Substitutions in a nanobody against a UspA domain-containing protein

The target was a UspA domain-containing protein from unclassified Betaproteobacteria.

Target sequence: MKEFLVAVDGSSAALRALREAVRLAKRIPGSCLHLVHVHEQPRLPGGIATHVPAEEIEAALRRDGEAILDRAEGEVQDSGVRYTREALAGPVAQTLAGHAERTGCDAIVMGRHGMTASADFLAGSVALKVLQASKLPVMLVR

Starting nanobody, numbered sequentially along the chain: QVQLVETGGGLVQPGGSLRLSCTASGFIFGLYEMTWYRQAPGKQRELVAVISSSGGITNYTDSVRGRFTISRDNTKNMVYLQMNSLKPEDTAVYYCNVNDKKSWGQGTQVTVSS

Predicted starting complex, target first:
Amino acid sequence: MKEFLVAVDGSSAALRALREAVRLAKRIPGSCLHLVHVHEQPRLPGGIATHVPAEEIEAALRRDGEAILDRAEGEVQDSGVRYTREALAGPVAQTLAGHAERTGCDAIVMGRHGMTASADFLAGSVALKVLQASKLPVMLVR
Amino acid sequence: QVQLVETGGGLVQPGGSLRLSCTASGFIFGLYEMTWYRQAPGKQRELVAVISSSGGITNYTDSVRGRFTISRDNTKNMVYLQMNSLKPEDTAVYYCNVNDKKSWGQGTQVTVSS
């Protein structure tokens, strides 16, 4: 088990999950962390008369994803652990699970949120969907 | 609406080469992982190759590893499959896909005949 996808979204829970992944990877020679952020494609309510151009939407998503990945990279760049970084668009759970499988990852690492229903329900829902969508081991970090 | 158009297929002798192209529209191409699949007559569609949104990560099914190369050009919204050392077993219709599910093009036929 050497190739780990680490899901990152800018939350402190995701950063704790990444730190745990770094700690584990240091014990596994030849391991690699694949830092992945998933954008949900934006929805544009309303008519076409007052649109922000699609190119500006793409640029904003890229900047946001790069910022998230830059912060995550800060946790791993000096650790001696090999890593890659990617931002992808799509349904979050399906994209994480599919990317991990297709690129040959051995496991998925992601954060787990607390027990409060409103905020944690949405994050818990992604974790549950990843567990259902993936054939790979999923590590949920508190 | 997602549209995918595959080109570059044809008839080729064993050992030959082809380069497939896929033109994509209807989504923000540079944000998405792209794949090539193939389907031989009477068989299920199978994954051939995958490329990450940036192009930095690729993977291949074992039967084509070392012979096929996936690449992309995000400025042109294109993904490519360079196929070398072709074998009769590579005969199939080849499809690209944006990996968000059921949007398929017509595909392009590759026939490797001895």

All structures and outcomes described here were predicted by computation, and none was tested by experiment.

The predicted affinity of the first variant, I28S, was severely compromised relative to the starting design. Ile28, in the binder's CDR1 loop, had rested against target Glu58, and with serine there the complex could not be modelled reliably. The small polar side chain probably offered too little nonpolar surface to replace isoleucine.

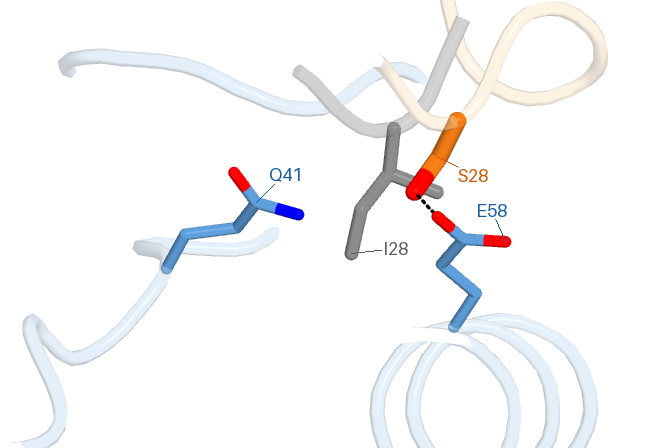
I28S near target Gln41 and Glu58, with the old side chain in gray, the new one in orange and target residues in blue. In every panel, a dashed line is a polar contact in that particular model; the discussion ignores those that don't recur across predictions.

Against the target, the Y32H form was predicted to perform far worse than the running best, still the starting design. Tyr32 of CDR1 had lain against target Ala89, whereas histidine gave no dependable binding geometry. A smaller, more polar ring may be a poor cover for alanine's methyl group.

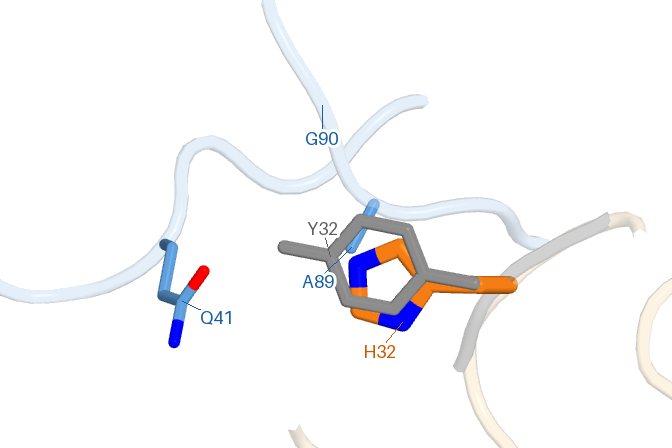
Y32H laid onto the earlier design's pose, with target Gln41, Ala89 and Gly90.

Engineering Y32F and K101S into the binder made it a tighter predicted partner, and both were carried forward. Phe32 kept the contact with target Ala89, while CDR3 position 101 had no lasting contact as either lysine or serine. Elsewhere, binder Ile28 reached target Ala54, and binder Asp100 formed a salt bridge with target Arg102. Removing the hydroxyl may have suited a nonpolar site, and removing the lysine may have freed its neighbor Asp100, but the two effects could not be separated.

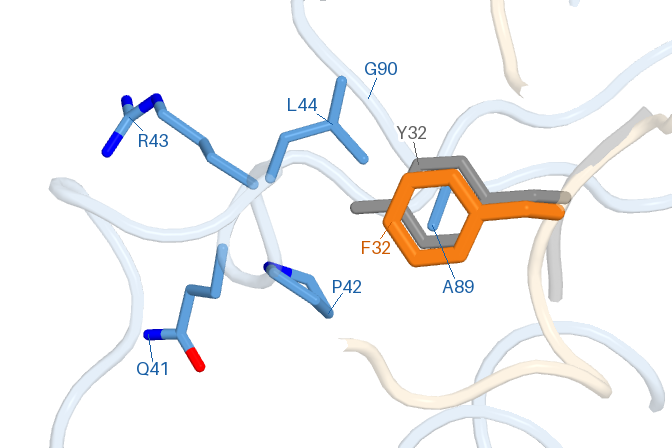
Y32F with target Gln41, Pro42, Arg43, Leu44, Ala89 and Gly90.

Checked in silico, G56S looked like an upgrade and joined the running best. Gly56 in CDR2 had made no persistent contact, but serine formed a hydrogen bond to target Glu86. That carboxylate already accepted bonds from binder Ser52, Ser53 and Ser54, and another small donor plausibly strengthened the network.

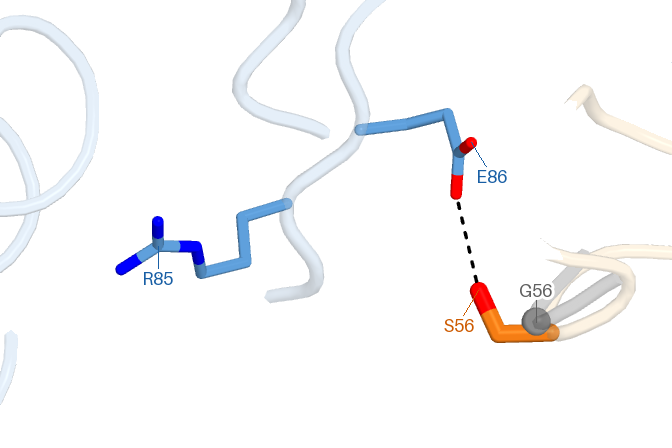
G56S with target Arg85 and Glu86.

With V50G, the modelled complex seemed much more loosely bound. Val50 in CDR2 had pressed against target Arg102, and the variant could not be placed on the target with confidence. Arginine has a hydrocarbon stem beneath its charged tip, and glycine presumably left that stem unsupported.

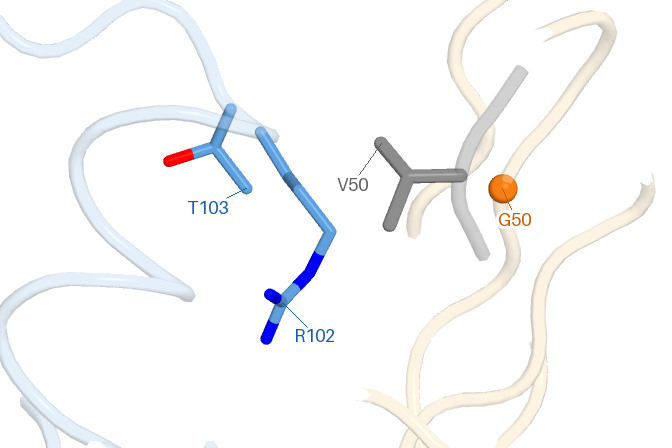
V50G with target Arg102 and Thr103.

Predicted affinity was compromised by I28Y. Binder Ile28 had touched Ala54, Ile57 and Glu58 on a target helix, and tyrosine kept these while reaching target loop residues Pro42 and Pro45. The binder also gained a bond from the Gly30 backbone to target Glu58 and a contact from Leu31 to target Leu61. These additions did not explain the decline. Taken with I28S, the result suggested that the site preferred a medium-sized aliphatic group.

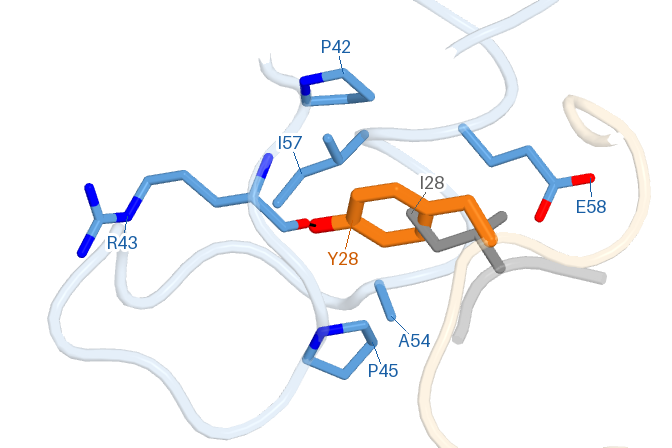
I28Y with target Pro42, Pro45, Ala54, Ile57 and Glu58.

The F27L form performed far worse than the running best in the predictions. Phe27 in CDR1 had only grazed target Leu44. Leucine made no sustained contact, and neighboring Ile28 lost target Ala54. So little direct contact hardly accounted for so large an effect, and the ring may instead have supported the shape of CDR1.

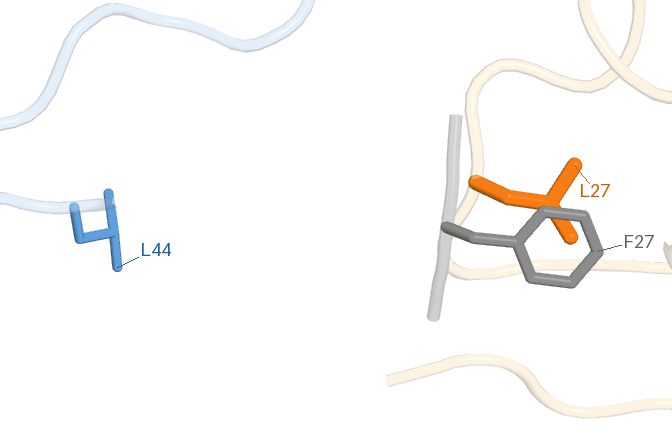
F27L beside target Leu44.

Introducing L31S was predicted to give the target a much looser partner. Leu31 in CDR1 had nestled among target Glu58, Arg62 and Ala89, with a hydrogen bond between its backbone and that of Ala89. No trustworthy arrangement emerged with serine. Although serine has the same backbone groups, leucine's nonpolar bulk was probably needed to seat them.

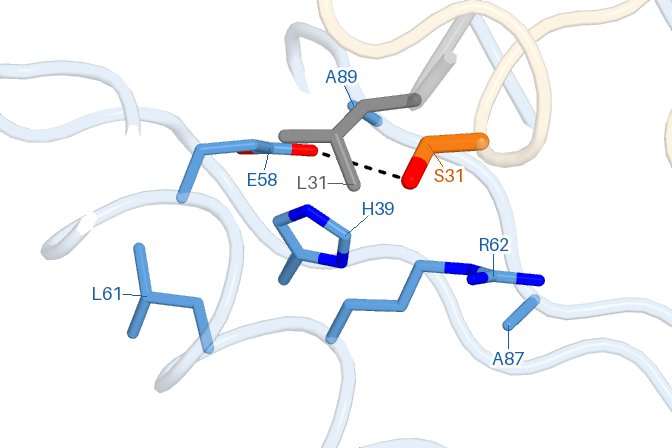
L31S with target His39, Glu58, Leu61, Arg62, Ala87 and Ala89.

In silico, G26L looked like a major downgrade. Gly26 in CDR1 had no regular partner on the target, yet leucine left the binding mode uncertain, so the contacts offered no explanation. Glycine allows backbone angles and tight spaces that other residues tolerate poorly, and the loop may have relied on this.

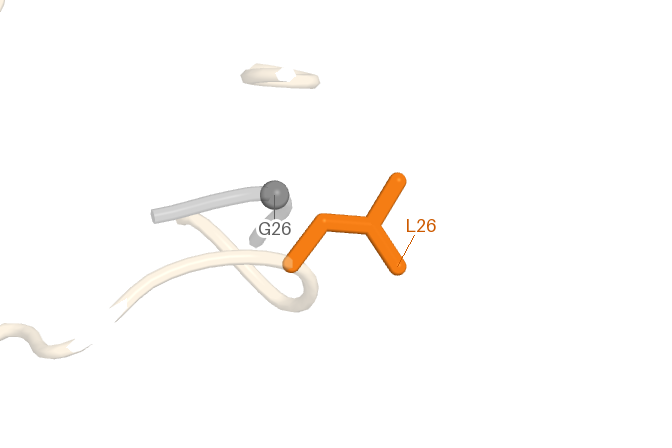
G26L, with no target residue close enough to be drawn.

With G26S and S53T together, the computed complex seemed far more loosely bound, and its geometry was unresolved. Ser53 in CDR2 had bonded to target Glu86 through both backbone and side chain, and also to the backbone of target Ala87. Threonine retains the hydroxyl, but its methyl group could have crowded this network. Loss of the noncontacting binder Gly26 could equally have been responsible.

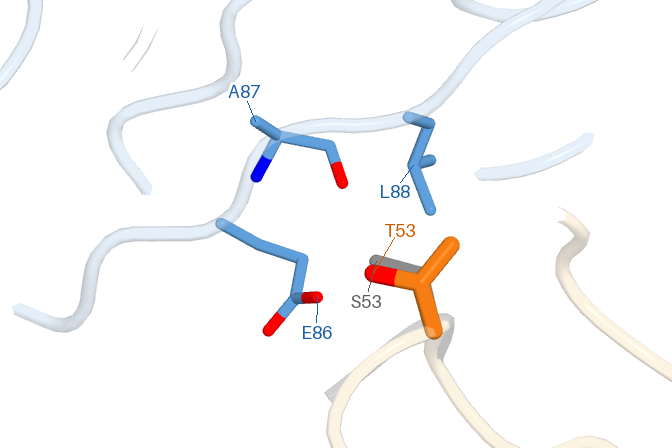
S53T laid onto the earlier design's pose, with target Glu86, Ala87 and Leu88.

Expected affinity fell sharply with S52N. Ser52 in CDR2 had sat against target Glu86 and hydrogen-bonded to it, while the asparagine variant found no convincing placement. Asparagine can also donate hydrogen bonds, so its greater size was the likelier problem.

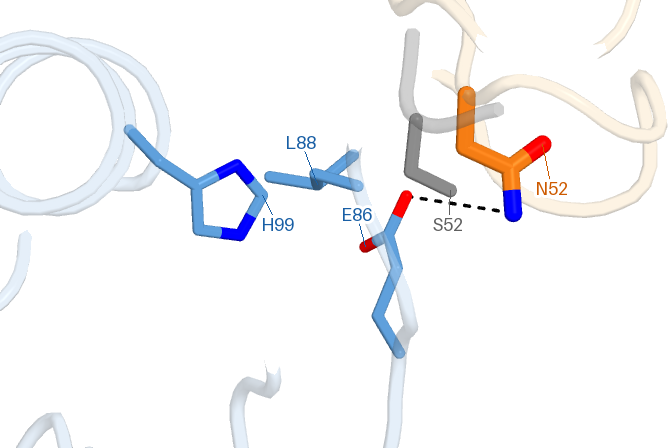
S52N with target Glu86, Leu88 and His99.

Against the target, the form carrying G30R and F32M was computed to perform far worse than the running best. The backbone of binder Gly30 had bonded to target Arg62. Arg30 bonded instead to the backbone of target Glu58 and lay against Arg62, bringing two positive charges together. Met32 still touched target Ala89, but the rest of CDR1 changed partners: Ile28 lost target Ala54 and Ile57, and Leu31 exchanged target Glu58 for His39, Leu61 and Ala87. Repulsion was a plausible cause, though the missing aromatic ring may also have mattered.

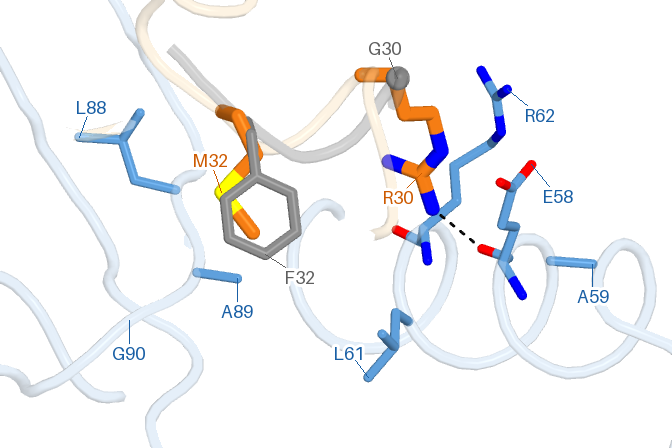
G30R and F32M with target Glu58, Leu61, Arg62, Leu88 and Ala89.

Built into the binder, L31R made it a far weaker predicted partner. Where leucine had fitted against target Glu58, Arg62 and Ala89, arginine yielded no reliable complex. Any attraction to Glu58 was perhaps outweighed by the cost of confining a long, charged side chain beside Arg62.

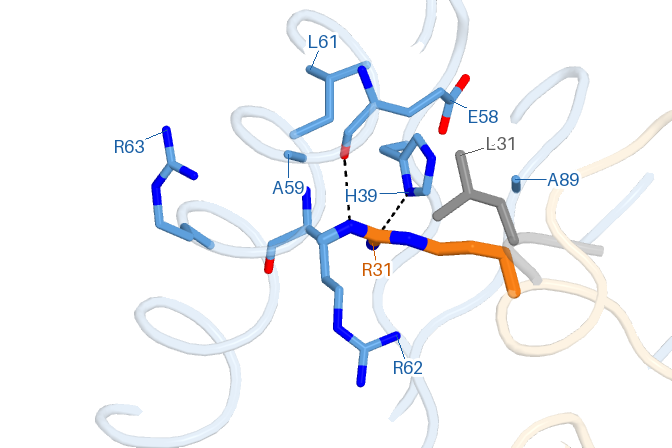
L31R with target His39, Glu58, Leu61, Arg62 and Ala89.

Checked computationally, F32T with T35M looked like a downgrade. In CDR1, Thr32 touched target Arg43 in place of Ala89, and Met35 leaned on target Arg102, which Thr35 had only brushed. Binder Ile28 lost target Ala54 and Ile57, binder Leu31 traded target Glu58 for Leu61 and Ala87, and the binder's Gly30 backbone bonded to Glu58. The loop apparently settled differently against the helix, though neither substitution could be blamed alone.

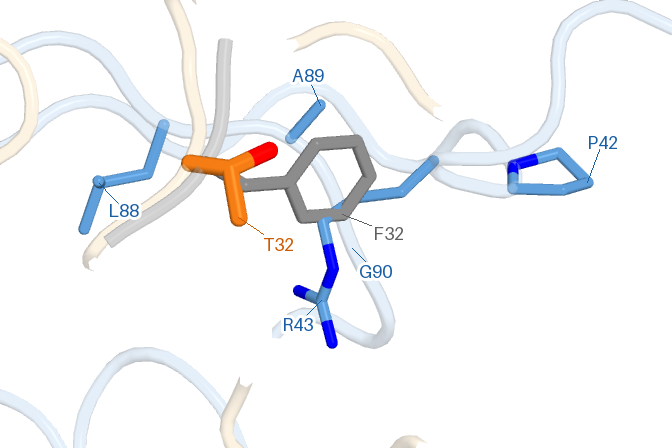
F32T with target Pro42, Arg43, Leu88, Ala89 and Gly90.

With F32K, the predicted complex seemed much less tightly bound. The binder's ring had covered target Ala89, and lysine left no well-defined binding mode. A flexible, charged chain was probably a poor replacement for a flat nonpolar face, consistent with the earlier result for polar histidine.

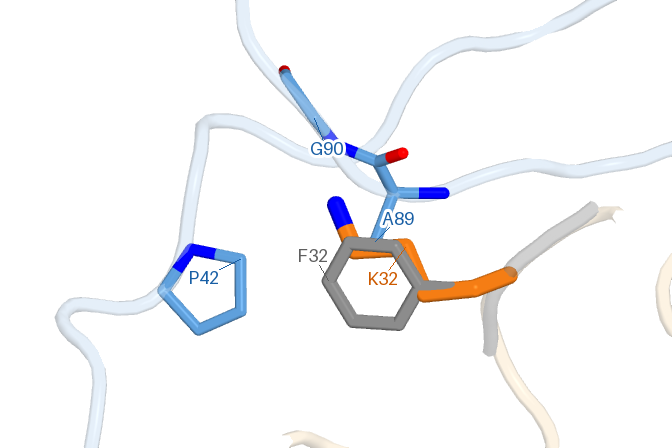
F32K laid onto the earlier design's pose, with target Pro42, Ala89 and Gly90.

Computed affinity for L31V with D100S was badly compromised. Binder Val31 preserved the backbone bond to target Ala89 and the packing with Glu58 and Ala89, but touched Leu61 in place of Arg62. In CDR3, Asp100 had by this stage only marginal contact with target Gln94, Thr95 and Arg102, and Ser100 met target Pro91 instead. Binder Ile28 also lost target Ala54. Either the shorter reach of valine or the loss of negative charge near Arg102 could have contributed.

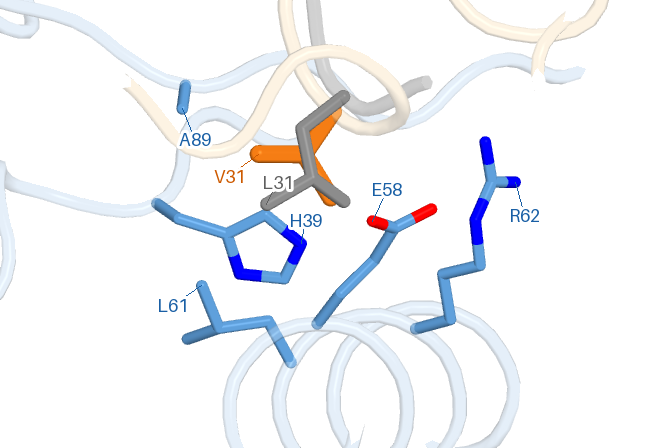
L31V with target His39, Glu58, Leu61, Arg62 and Ala89.

The S52G form was predicted to outperform the running best and replaced it. Gly52 gave up serine's hydrogen bond and only skimmed target Glu86 and Leu88. The bonds to Glu86 from binder Ser56 and the Ser54 backbone also disappeared, as did the packing of binder Leu31 against target Ala89. In return, binder Glu33 met target Leu88, and binder Ile57 met target Thr84. Since asparagine had fared far worse here, space probably mattered more than a hydrogen bond, with glycine letting CDR2 settle against the target strand.

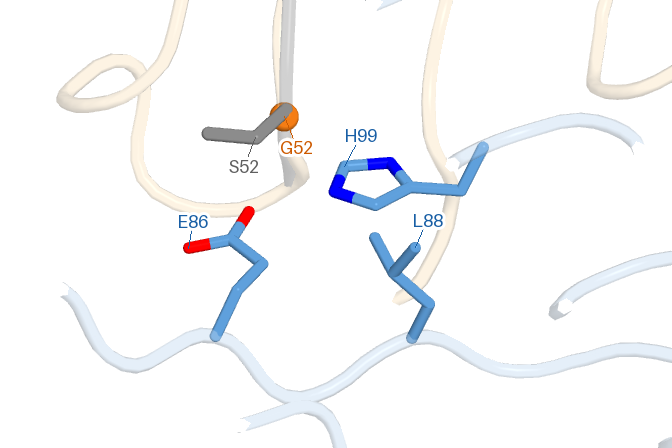
S52G with target Glu86, Leu88 and His99.

Engineering in G30T and L31M produced a much looser predicted partner. Binder Thr30 bonded to target Glu58, replacing glycine's backbone bond to target Arg62. Met31 retained the backbone bond to target Ala89 but left Pro42, Glu58 and Arg62 for His39. Binder Val50 and Ile57 gained target Thr103, and the Ser54 backbone regained target Glu86, while binder Ile28 lost target Ala54 and Glu33 lost target Leu88. A weaker hold on the helix may have explained the result, but the share of each substitution was unknown.

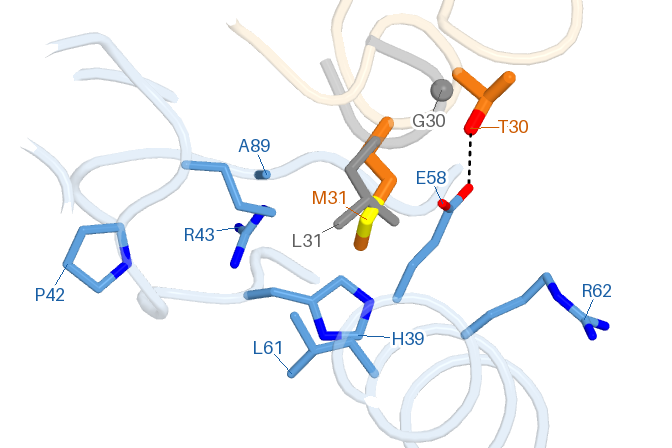
G30T and L31M with target His39, Pro42, Glu58, Arg62 and Ala89.

The best design overall carried Y32F, S52G, G56S and K101S. Its interface was modelled with confidence, and it was predicted to bind far better than the starting nanobody.

Final sequence: QVQLVETGGGLVQPGGSLRLSCTASGFIFGLFEMTWYRQAPGKQRELVAVIGSSGSITNYTDSVRGRFTISRDNTKNMVYLQMNSLKPEDTAVYYCNVNDSKSWGQGTQVTVSS

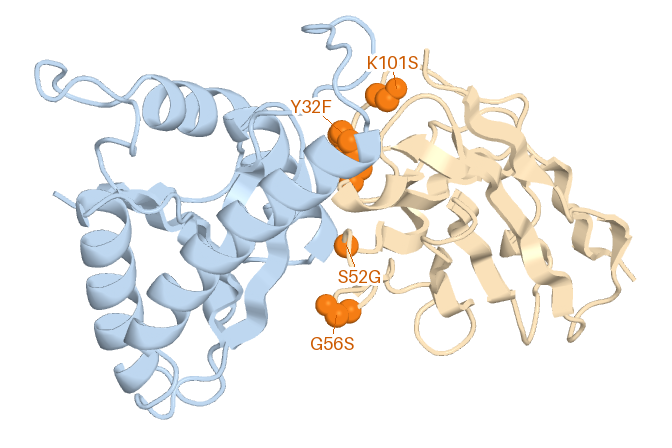
The whole final complex, with the target in pale blue, the binder in pale orange and side chains that differ from the start as orange spheres.

For this target, the predictions favored a nonpolar CDR1. Medium-sized aliphatic side chains served best at binder positions 28 and 31, with Ile28 against target Pro42, Ala54, Ile57 and Glu58, and Leu31 against target Pro42, Glu58 and Arg62. Phenylalanine was preferred at binder positions 27 and 32, both meeting target Leu44 and the latter also Ala89. Backbone bonds from binder Gly30 to target Arg62 and from binder Leu31 to target Ala89 completed this patch.

Along the target strand, the predictions favored small CDR2 residues: serines at 53 and 54 to bond with target Glu86, and glycine at 52. Serine at 56 helped when introduced, although its bond did not persist. Target Arg102 was best met by both charge and packing, with salt bridges from binder Glu33 and Asp100, nonpolar support from Leu47 and Val50, and a bond to its backbone from Asn59.

The predictions disfavored polar or charged replacements at binder positions 28, 31 and 32, added bulk at 52, and loss of the side chain at 50. Every variant that replaced binder Gly26 or Gly30 also fared poorly, although Gly30 was never changed alone. Overall, a close fit of side-chain size and polarity appeared to matter more than additional contacts.